Mutating an antibody against a bacterial DUF370 domain-containing protein

The target is a bacterial DUF370 domain-containing protein: MYLHLGNNYVIKNSEIIGIFDIRNKRTNLYRLFLKPQLGTSKVLDLTDAYPPASCIVTSDKIILSGISSKTLMNR

The starting antibody Fv, with each chain numbered sequentially, is: VH: QVQLVQSGAEVKKPGASVKVSCKASGYDFLGYYIHWVRQAPGQGLEWMGRIHPYDIPSKYAPRLQDRVTMTRDTSTSTVYMELSSLRSEDTAVYYCARRGWGESWSLDVWGQGTTVTVSS VL: DVVMTQSPLSLPVTLGQPASISCKSSQSLVHSRGYTLLNWFQQRPGQSPRRLIYKVSDRDSGVPDRFSGSGSGTDFTLKISRVEAEDVGVYYCMQNYDHPWTFGQGTRLEIK

The two are predicted to dock like this:
């Protein structure tokens, strides 16, 4: 029922709209959806010392995780 | 216009505690980690830890974790660093700094510093 | 902890001449995705530190192009092509690869 996103943060699977790979910054997902929202309260960054690998979209937040989308989706 | 403004200088005796404030303005406070870095007189910089203004556990440097606590007040866009059981070697300038976004993940905006002097 | 070692610790320079500061890390700062997590900060006398360079070579906004960073893995260099009077201060490298984040000892640049 719960997914660990790193940094001791867990979320209910039912809250997840999508999990996306954001490592390629040239994609439309990164450039048009994610980048304009960086540095706002809509984005919860769970990465401490590393660039984010994935974003997890919920109804009210975009969560950045250092865990790859492939790893998160194998649960 | 992005600013971090810290509380004024403090003079403390050994064994006391100090609580330094850092008020953020000009950006979305909830979107950024705040780090604390100190600098003893004539010395280099020492990372103390960091706090997220949202509900994420703080992380502290291992050397300080038993004595340092970081808190925040979202209604005033302010973070606090409290250091307890003060010793003379804690005499330093204490800085708050914001972690930048994008590709850097490093400290892009710094407060003006707060001098804490610990003497008997 | 990652140990950051700077040299020289004191750097007297004639105005208009180049300056070069070395920084070495005790382990690789290369993230698995190819980023190298090394930064340079300038602290002018009596001021807070200011970020100059991140990711080895990327200049921060408003930093003059006479400042350049280079290096790979564990060995890094900050260069100032022509030193100006306003460049006096202490320069720190910092790794943001792993907690705790650590700084070099600092290099004091002075005009001789």
């Amino acid at each position: 029922m719960y997914l660990h996103l790193g940094n001791n943060y867990v979320i209910k699977n039912s809250e997840i709209i999508g999990i996306f790979d954001i490592r390629n910054k040239r994609t439309n997902l990164y450039r048009l959806f994610l980048k304009p929202q960086l540095g706002t309260s809509k984005v919860l960054d769970l990465t401490d010392a590393y660039p984010p690998a994935s974003c997890i979209v919920t109804s009210d937040k975009i969560i950045l995780s250092g865990i790859s989308s492939k790893t998160l989706m194998n649960r | 216009q992005v600013q971090l403004v810290q509380s004024g200088a403090e003079v403390k005796k050994p064994g006391a505690s100090v609580k330094v404030s850092c008020k953020a303005s000009g950006y979305d406070f909830l979107g950024y980690y705040i780090h604390w870095v100190r600098q003893a007189p004539g010395q280099g910089l020492e990372w103390m830890g960091r706090i997220h203004p949202y509900d994420i556990p703080s992380k502290y440097a291992p050397r300080l974790q038993d004595r340092v606590t970081m808190t925040r007040d979202t209604s005033t866009s302010t973070v606090y660093m409290e250091l307890s059981s003060l010793r003379s070697e804690d005499t330093a300038v204490y800085y708050c700094a914001r972690r930048g976004w994008g590709e850097s993940w490093s400290l892009d905006v710094w407060g003006q510093g707060t001098t804490v002097t610990v003497s008997s | 902890d990652v140990v950051m070692t700077q040299s020289p610790l004191s750097l007297p320079v004639t105005l208009g001449q180049p300056a070069s500061i070395s920084c070495k890390s005790s382990q690789s700062l290369v993230h698995s995705r190819g980023y190298t997590l090394l930064n340079w900060f300038q602290q002018r006398p009596g001021q807070s530190p200011r970020r100059l360079i991140y990711k080895v070579s990327d200049r921060d906004s408003g930093v003059p192009d006479r400042f350049s960073g280079s290096g790979s893995g564990t060995d890094f260099t900050l260069k100032i092509s022509r030193v100006e009077a306003e460049d006096v201060g202490v320069y720190y490298c910092m790794q943001n690869y792993d907690h705790p984040w650590t700084f070099g000892q600092g290099t004091r640049l002075e005009i001789k």

All structures and binding effects described here are computed predictions, and none has been measured.

Trial 1 makes light Y97L and H99Y. In the starting design, light Y97 rests against target Y50 and hydrogen-bonds to it through its own backbone, while light H99 touches target D48. The pair is predicted to weaken binding and is dropped. The variant cannot be placed reliably on the target, so its contacts offer no explanation.

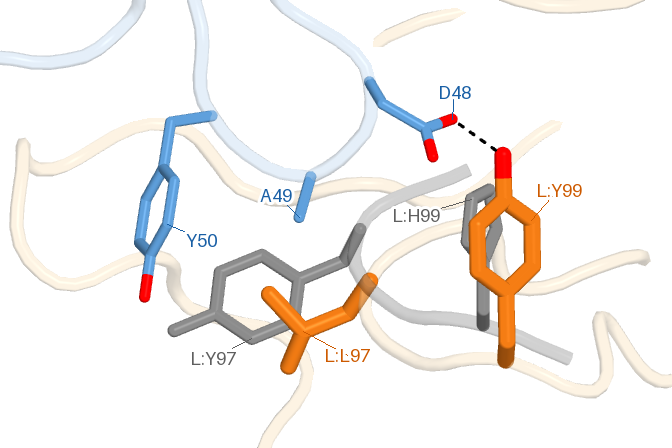
Light H99Y and Y97L near target D48, A49 and Y50, with old side chains gray, new ones orange and target residues blue. Each close-up shows one of several predicted models, with close polar atoms joined by dashes; the discussion ignores those that don't recur across predictions.

Trial 2 combines heavy W101I with light H99F. The tryptophan spreads across target L38, G39, V43, D45 and L64, and the histidine meets target D48. The design ranks better and becomes the parent, the base for further mutations. The isoleucine touches only target L38, and the phenylalanine keeps the D48 contact. A compact hydrophobic group may fit beside this target loop more easily than a broad ring, though either mutation could supply the gain.

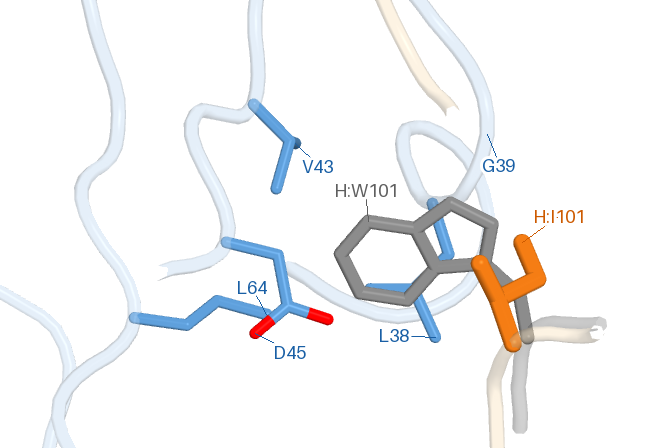
Heavy W101I with target L38, G39, V43, D45 and L64.

Trial 3 makes heavy Y54Q, replacing a ring that lies against target L44 and K61. The modelled interface improves, and the mutation is kept. Glutamine still touches L44 and adds hydrogen bonds to K61 and the target V43 backbone. The benefit may come from shedding the bulky ring, so the new bonds need not be its cause.

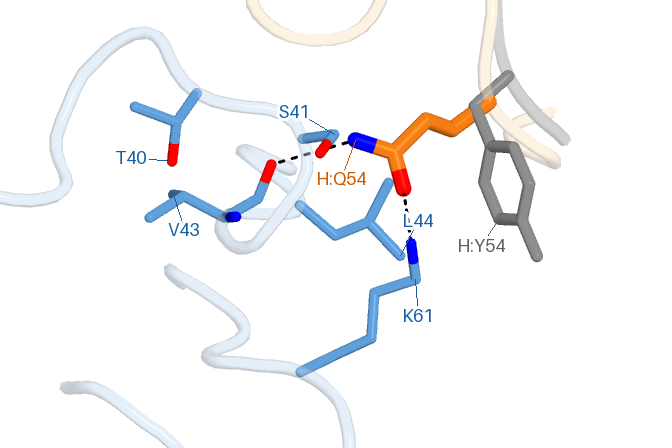
Heavy Y54Q with target V43, L44 and K61.

Trial 4 pairs heavy D28Y and H52G. The aspartate touches target T40 and bonds to the S41 backbone, while the histidine grazes target L44 and D45. The calculation disfavors the pair. Tyrosine lies against target T40 and S41, glycine makes no lasting contact, and backbone bonds form to target G39 and D45. However, heavy L30 leaves target S41 and heavy Q54 loses its hydrogen bonds, suggesting an unhelpful shift of the loops.

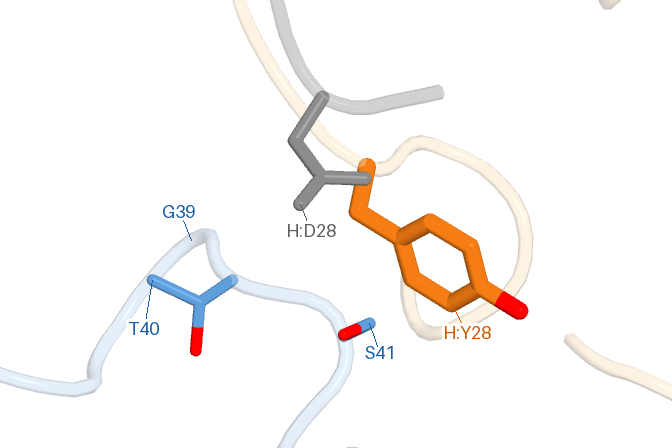
Heavy D28Y with target G39, T40 and S41.

Trial 5 makes heavy Q54L with light R33K and Y35Q. Heavy Q54 contacts target V43, L44 and K61. Both light residues touch target P51, and the arginine also meets target R23 and bonds to the P51 and P52 backbone. The variant ranks far worse. Leucine keeps only the L44 contact, lysine loses P51, and the new glutamine merely brushes target K25 and P51. Poorer packing around P51 is a plausible cause, but no mutation is isolated.

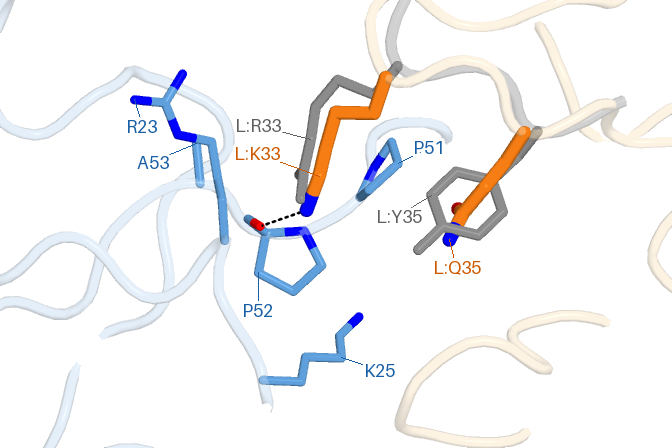
Light R33K and Y35Q with target R23, K25, P51 and P52.

Trial 6 introduces heavy G31Q, H52Y and R99S. The glycine and histidine make only glancing contacts, whereas the arginine forms a salt bridge with target D45 and bonds to the T47 and D48 backbone. This design is predicted to bind far more weakly. No reliable complex emerges, although removing a positive charge from this acidic stretch is the likeliest explanation.

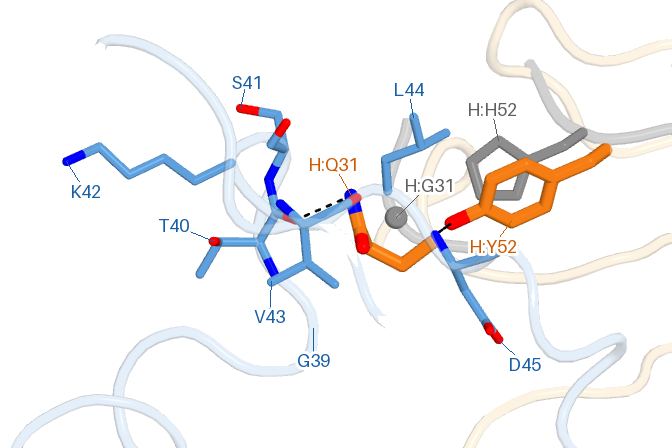
Heavy G31Q and H52Y along target residues G39 to D45.

Trial 7 makes heavy D28P, R50Y and K59R. The aspartate contacts target T40 and S41, and both basic residues form salt bridges with target D48. The modelled interface deteriorates. Heavy R59 preserves its bridge, but tyrosine offers D48 only a hydrogen bond, and proline trades the T40 and S41 contacts for target G39. Lost charge pairing or the lost S41 bond could be responsible.

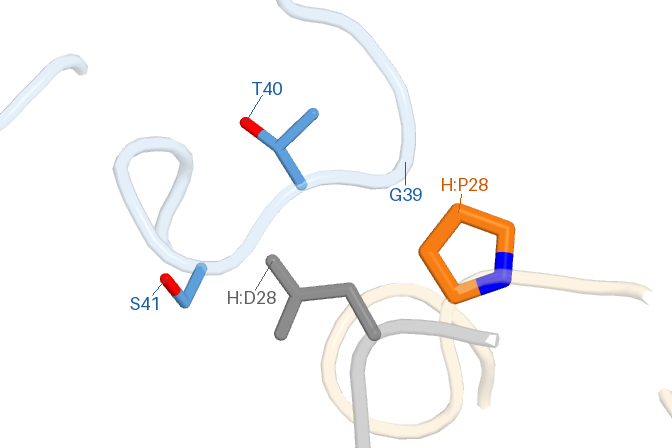
Heavy D28P with target G39, T40 and S41.

Trial 8 combines light H31N, R33E and Y97L. The histidine lies against target Y50 and P51, the arginine contacts target R23, P51 and P52, and the tyrosine now only skims target A49 and Y50. The ranking is about level, so the parent stays. Asparagine keeps the Y50 contact, leucine has no stable partner, and glutamate forms a salt bridge with R23. Pairing opposite charges may offset the contacts lost at the prolines.

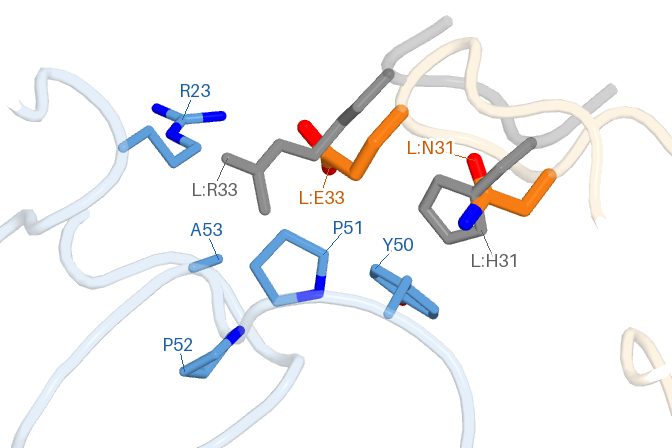
Light R33E and H31N with target R23, Y50, P51 and P52.

Trial 9 makes heavy Y32S and light Y97N. The heavy tyrosine rests on target G39, and the light one sits loosely by target A49 and Y50. Predicted binding weakens. Serine makes no stable contact, while the asparagine backbone bonds to target Y50. Lost packing against G39 may outweigh that bond, though the two effects are not separated.

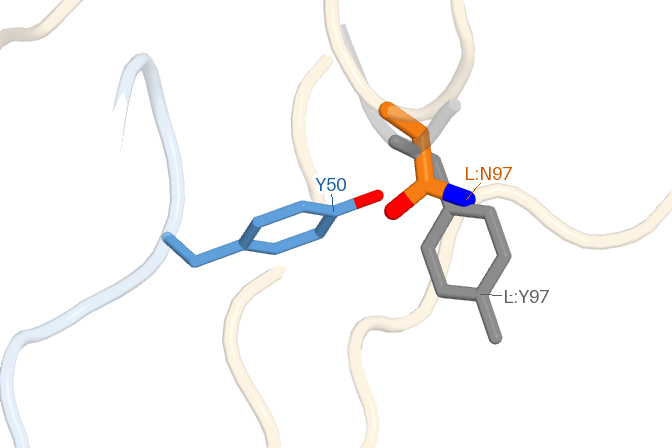
Light Y97N with target Y50.

Trial 10 makes heavy I101Q, at a residue that touches target L38. The mutation is disfavored by the calculation. Glutamine bonds to the target G39 backbone but gives up L38, which suggests that hydrophobic contact is worth more here than a polar bond.

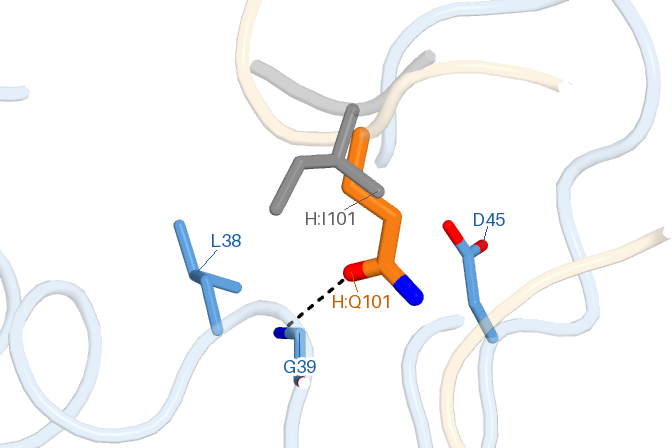
Heavy I101Q with target L38, G39 and D45.

Trial 11 makes heavy Q54P, replacing the glutamine that touches target L44 and bonds to V43 and K61. Predicted binding is essentially unchanged, and the parent is retained. Proline keeps the L44 contact without those bonds, and heavy H52 gains a bond to the target D45 backbone. The glutamine's bonds therefore seem replaceable, and modest size may matter more.

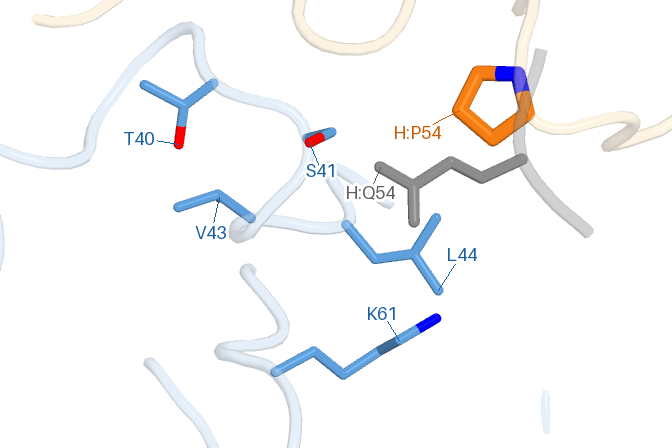
Heavy Q54P with target V43, L44 and K61.

Trial 12 pairs heavy Y32V and H52Y. The original tyrosine covers target G39, and the histidine scarcely reaches target L44 and D45. The calculation has no clear preference, so neither mutation is kept. Valine maintains the G39 contact, while the new tyrosine lies against L44 and D45 and bonds to the target V43 and D45 backbone. These additions may be offset elsewhere, since heavy R99 loses its bond to target T47.

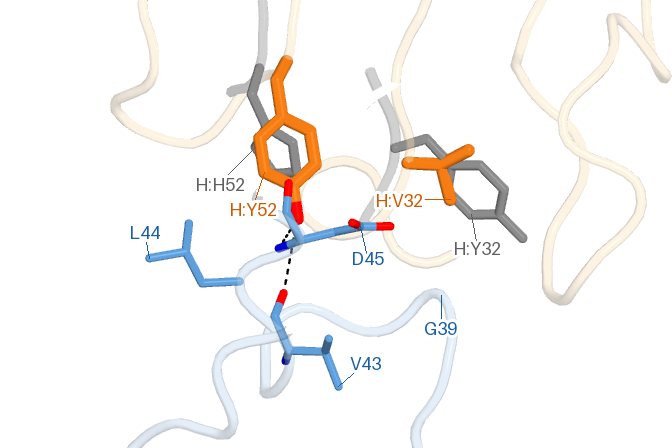
Heavy H52Y and Y32V with target G39, V43, L44 and D45.

Trial 13 makes heavy R50G, at an arginine that forms a salt bridge with target D48. The variant ranks worse. Glycine makes no lasting contact, and new packing between heavy Y33 and target D48 apparently cannot compensate. This single mutation supports a role for positive charge beside D48, even with heavy K59 still present.

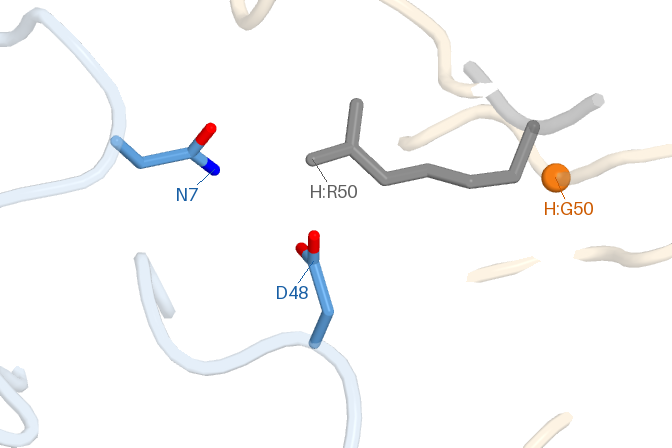
Heavy R50G with target N7 and D48.

Trial 14 introduces heavy D55E and G102M with light L37F. The aspartate grazes target Y9, the glycine has no stable contact, and the leucine brushes target A49. The variant is predicted to bind more tightly and becomes the parent. Methionine reaches target L38 and P52, phenylalanine meets target P51, and heavy I101 gains target G39, while glutamate remains marginal. Added nonpolar packing probably explains the gain, but the credit cannot be divided.

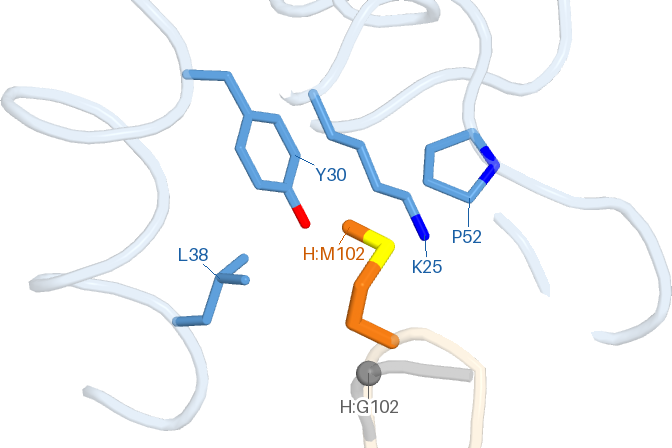
Heavy G102M with target K25, Y30, L38 and P52.

Trial 15 makes heavy Y33N. The tyrosine bonds to the target D45 backbone and leans on D48. The design ranks about the same, and the parent stands. Asparagine hardly reaches target T47 and D48, but heavy H52 picks up a bond to the D45 backbone, perhaps standing in for the tyrosine.

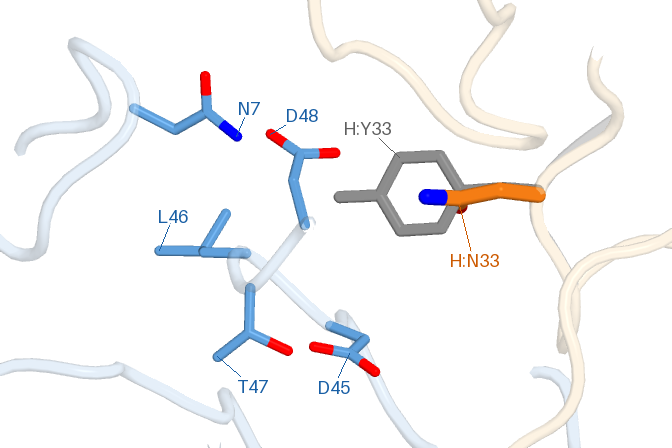
Heavy Y33N with target D45, T47 and D48.

Trial 16 combines heavy I101K and M102G with light Y97F. The isoleucine touches target L38 and G39, the methionine spans target L38 and P52, and the tyrosine skims target A49. Together the mutations are predicted to weaken binding. Lysine retains only G39, glycine barely reaches L38, and phenylalanine stays peripheral. As in trial 10, uncovering target L38 is a likely cost.

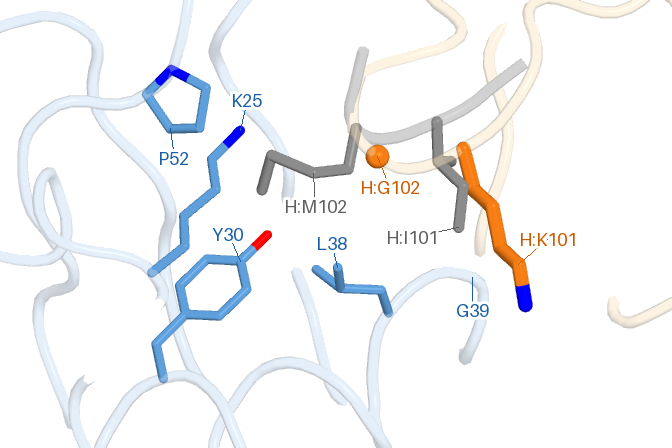
Heavy M102G and I101K with target L38, G39 and P52.

Trial 17 makes heavy H52L and M102D. The histidine lies loosely by target L44 and D45, and the methionine contacts target L38 and P52. The ranking hardly moves, leaving the parent in place. Leucine is as marginal as histidine was. Aspartate keeps the L38 contact, forms salt bridges with target K25 and K35, and bonds to target Y30. These gains may balance the loss of P52 and of the contact between heavy I56 and target L44.

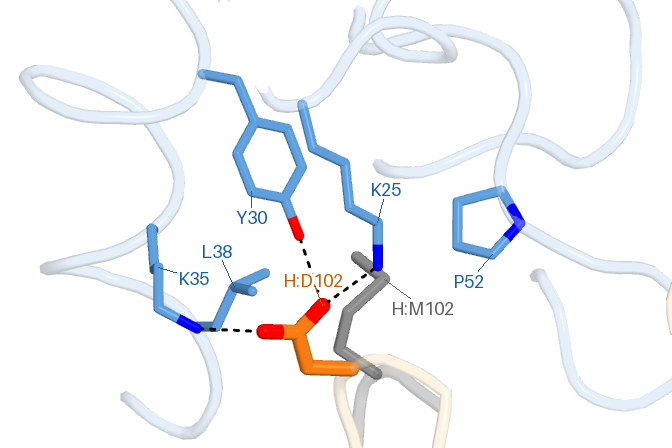
Heavy M102D with target K25, Y30, K35, L38 and P52.

The best design is the parent from trial 14, which ranks far better than the start and has a confidently predicted interface. It carries heavy Y54Q, D55E, W101I and G102M, with light L37F and H99F: VH: QVQLVQSGAEVKKPGASVKVSCKASGYDFLGYYIHWVRQAPGQGLEWMGRIHPQEIPSKYAPRLQDRVTMTRDTSTSTVYMELSSLRSEDTAVYYCARRGIMESWSLDVWGQGTTVTVSS VL: DVVMTQSPLSLPVTLGQPASISCKSSQSLVHSRGYTFLNWFQQRPGQSPRRLIYKVSDRDSGVPDRFSGSGSGTDFTLKISRVEAEDVGVYYCMQNYDFPWTFGQGTRLEIK

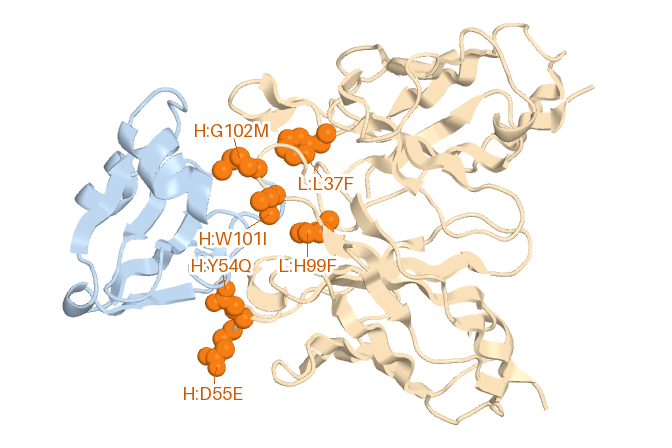
The final complex, with the target pale blue, the antibody pale orange and the mutated side chains as orange spheres.

The predictions favor a binder that meets target D45 and D48 with positive side chains, supplied here by heavy R50, K59 and R99, with the most direct evidence for R50. Around target L38 and G39, they favor a compact hydrophobic residue at heavy 101 and retained packing from heavy 32. Heavy 102 appears to need a side chain that reaches target L38, whether methionine or an aspartate that also pairs with nearby lysines. At heavy 54, glutamine or proline is preferred to tyrosine against target L44. Target P51 and P52 are covered by heavy W105 and light H31, R33, Y35 and F37, a largely aromatic surface whose individual contributions remain uncertain.

The calculations disfavor removing positive charge from the acidic stretch and placing polar or charged residues at heavy 101. Less certainly, because the mutations came in groups, they disfavor replacing heavy D28 or light Y35. Extra hydrogen bonds alone do not reliably strengthen predicted binding, especially when existing packing is given up to make them.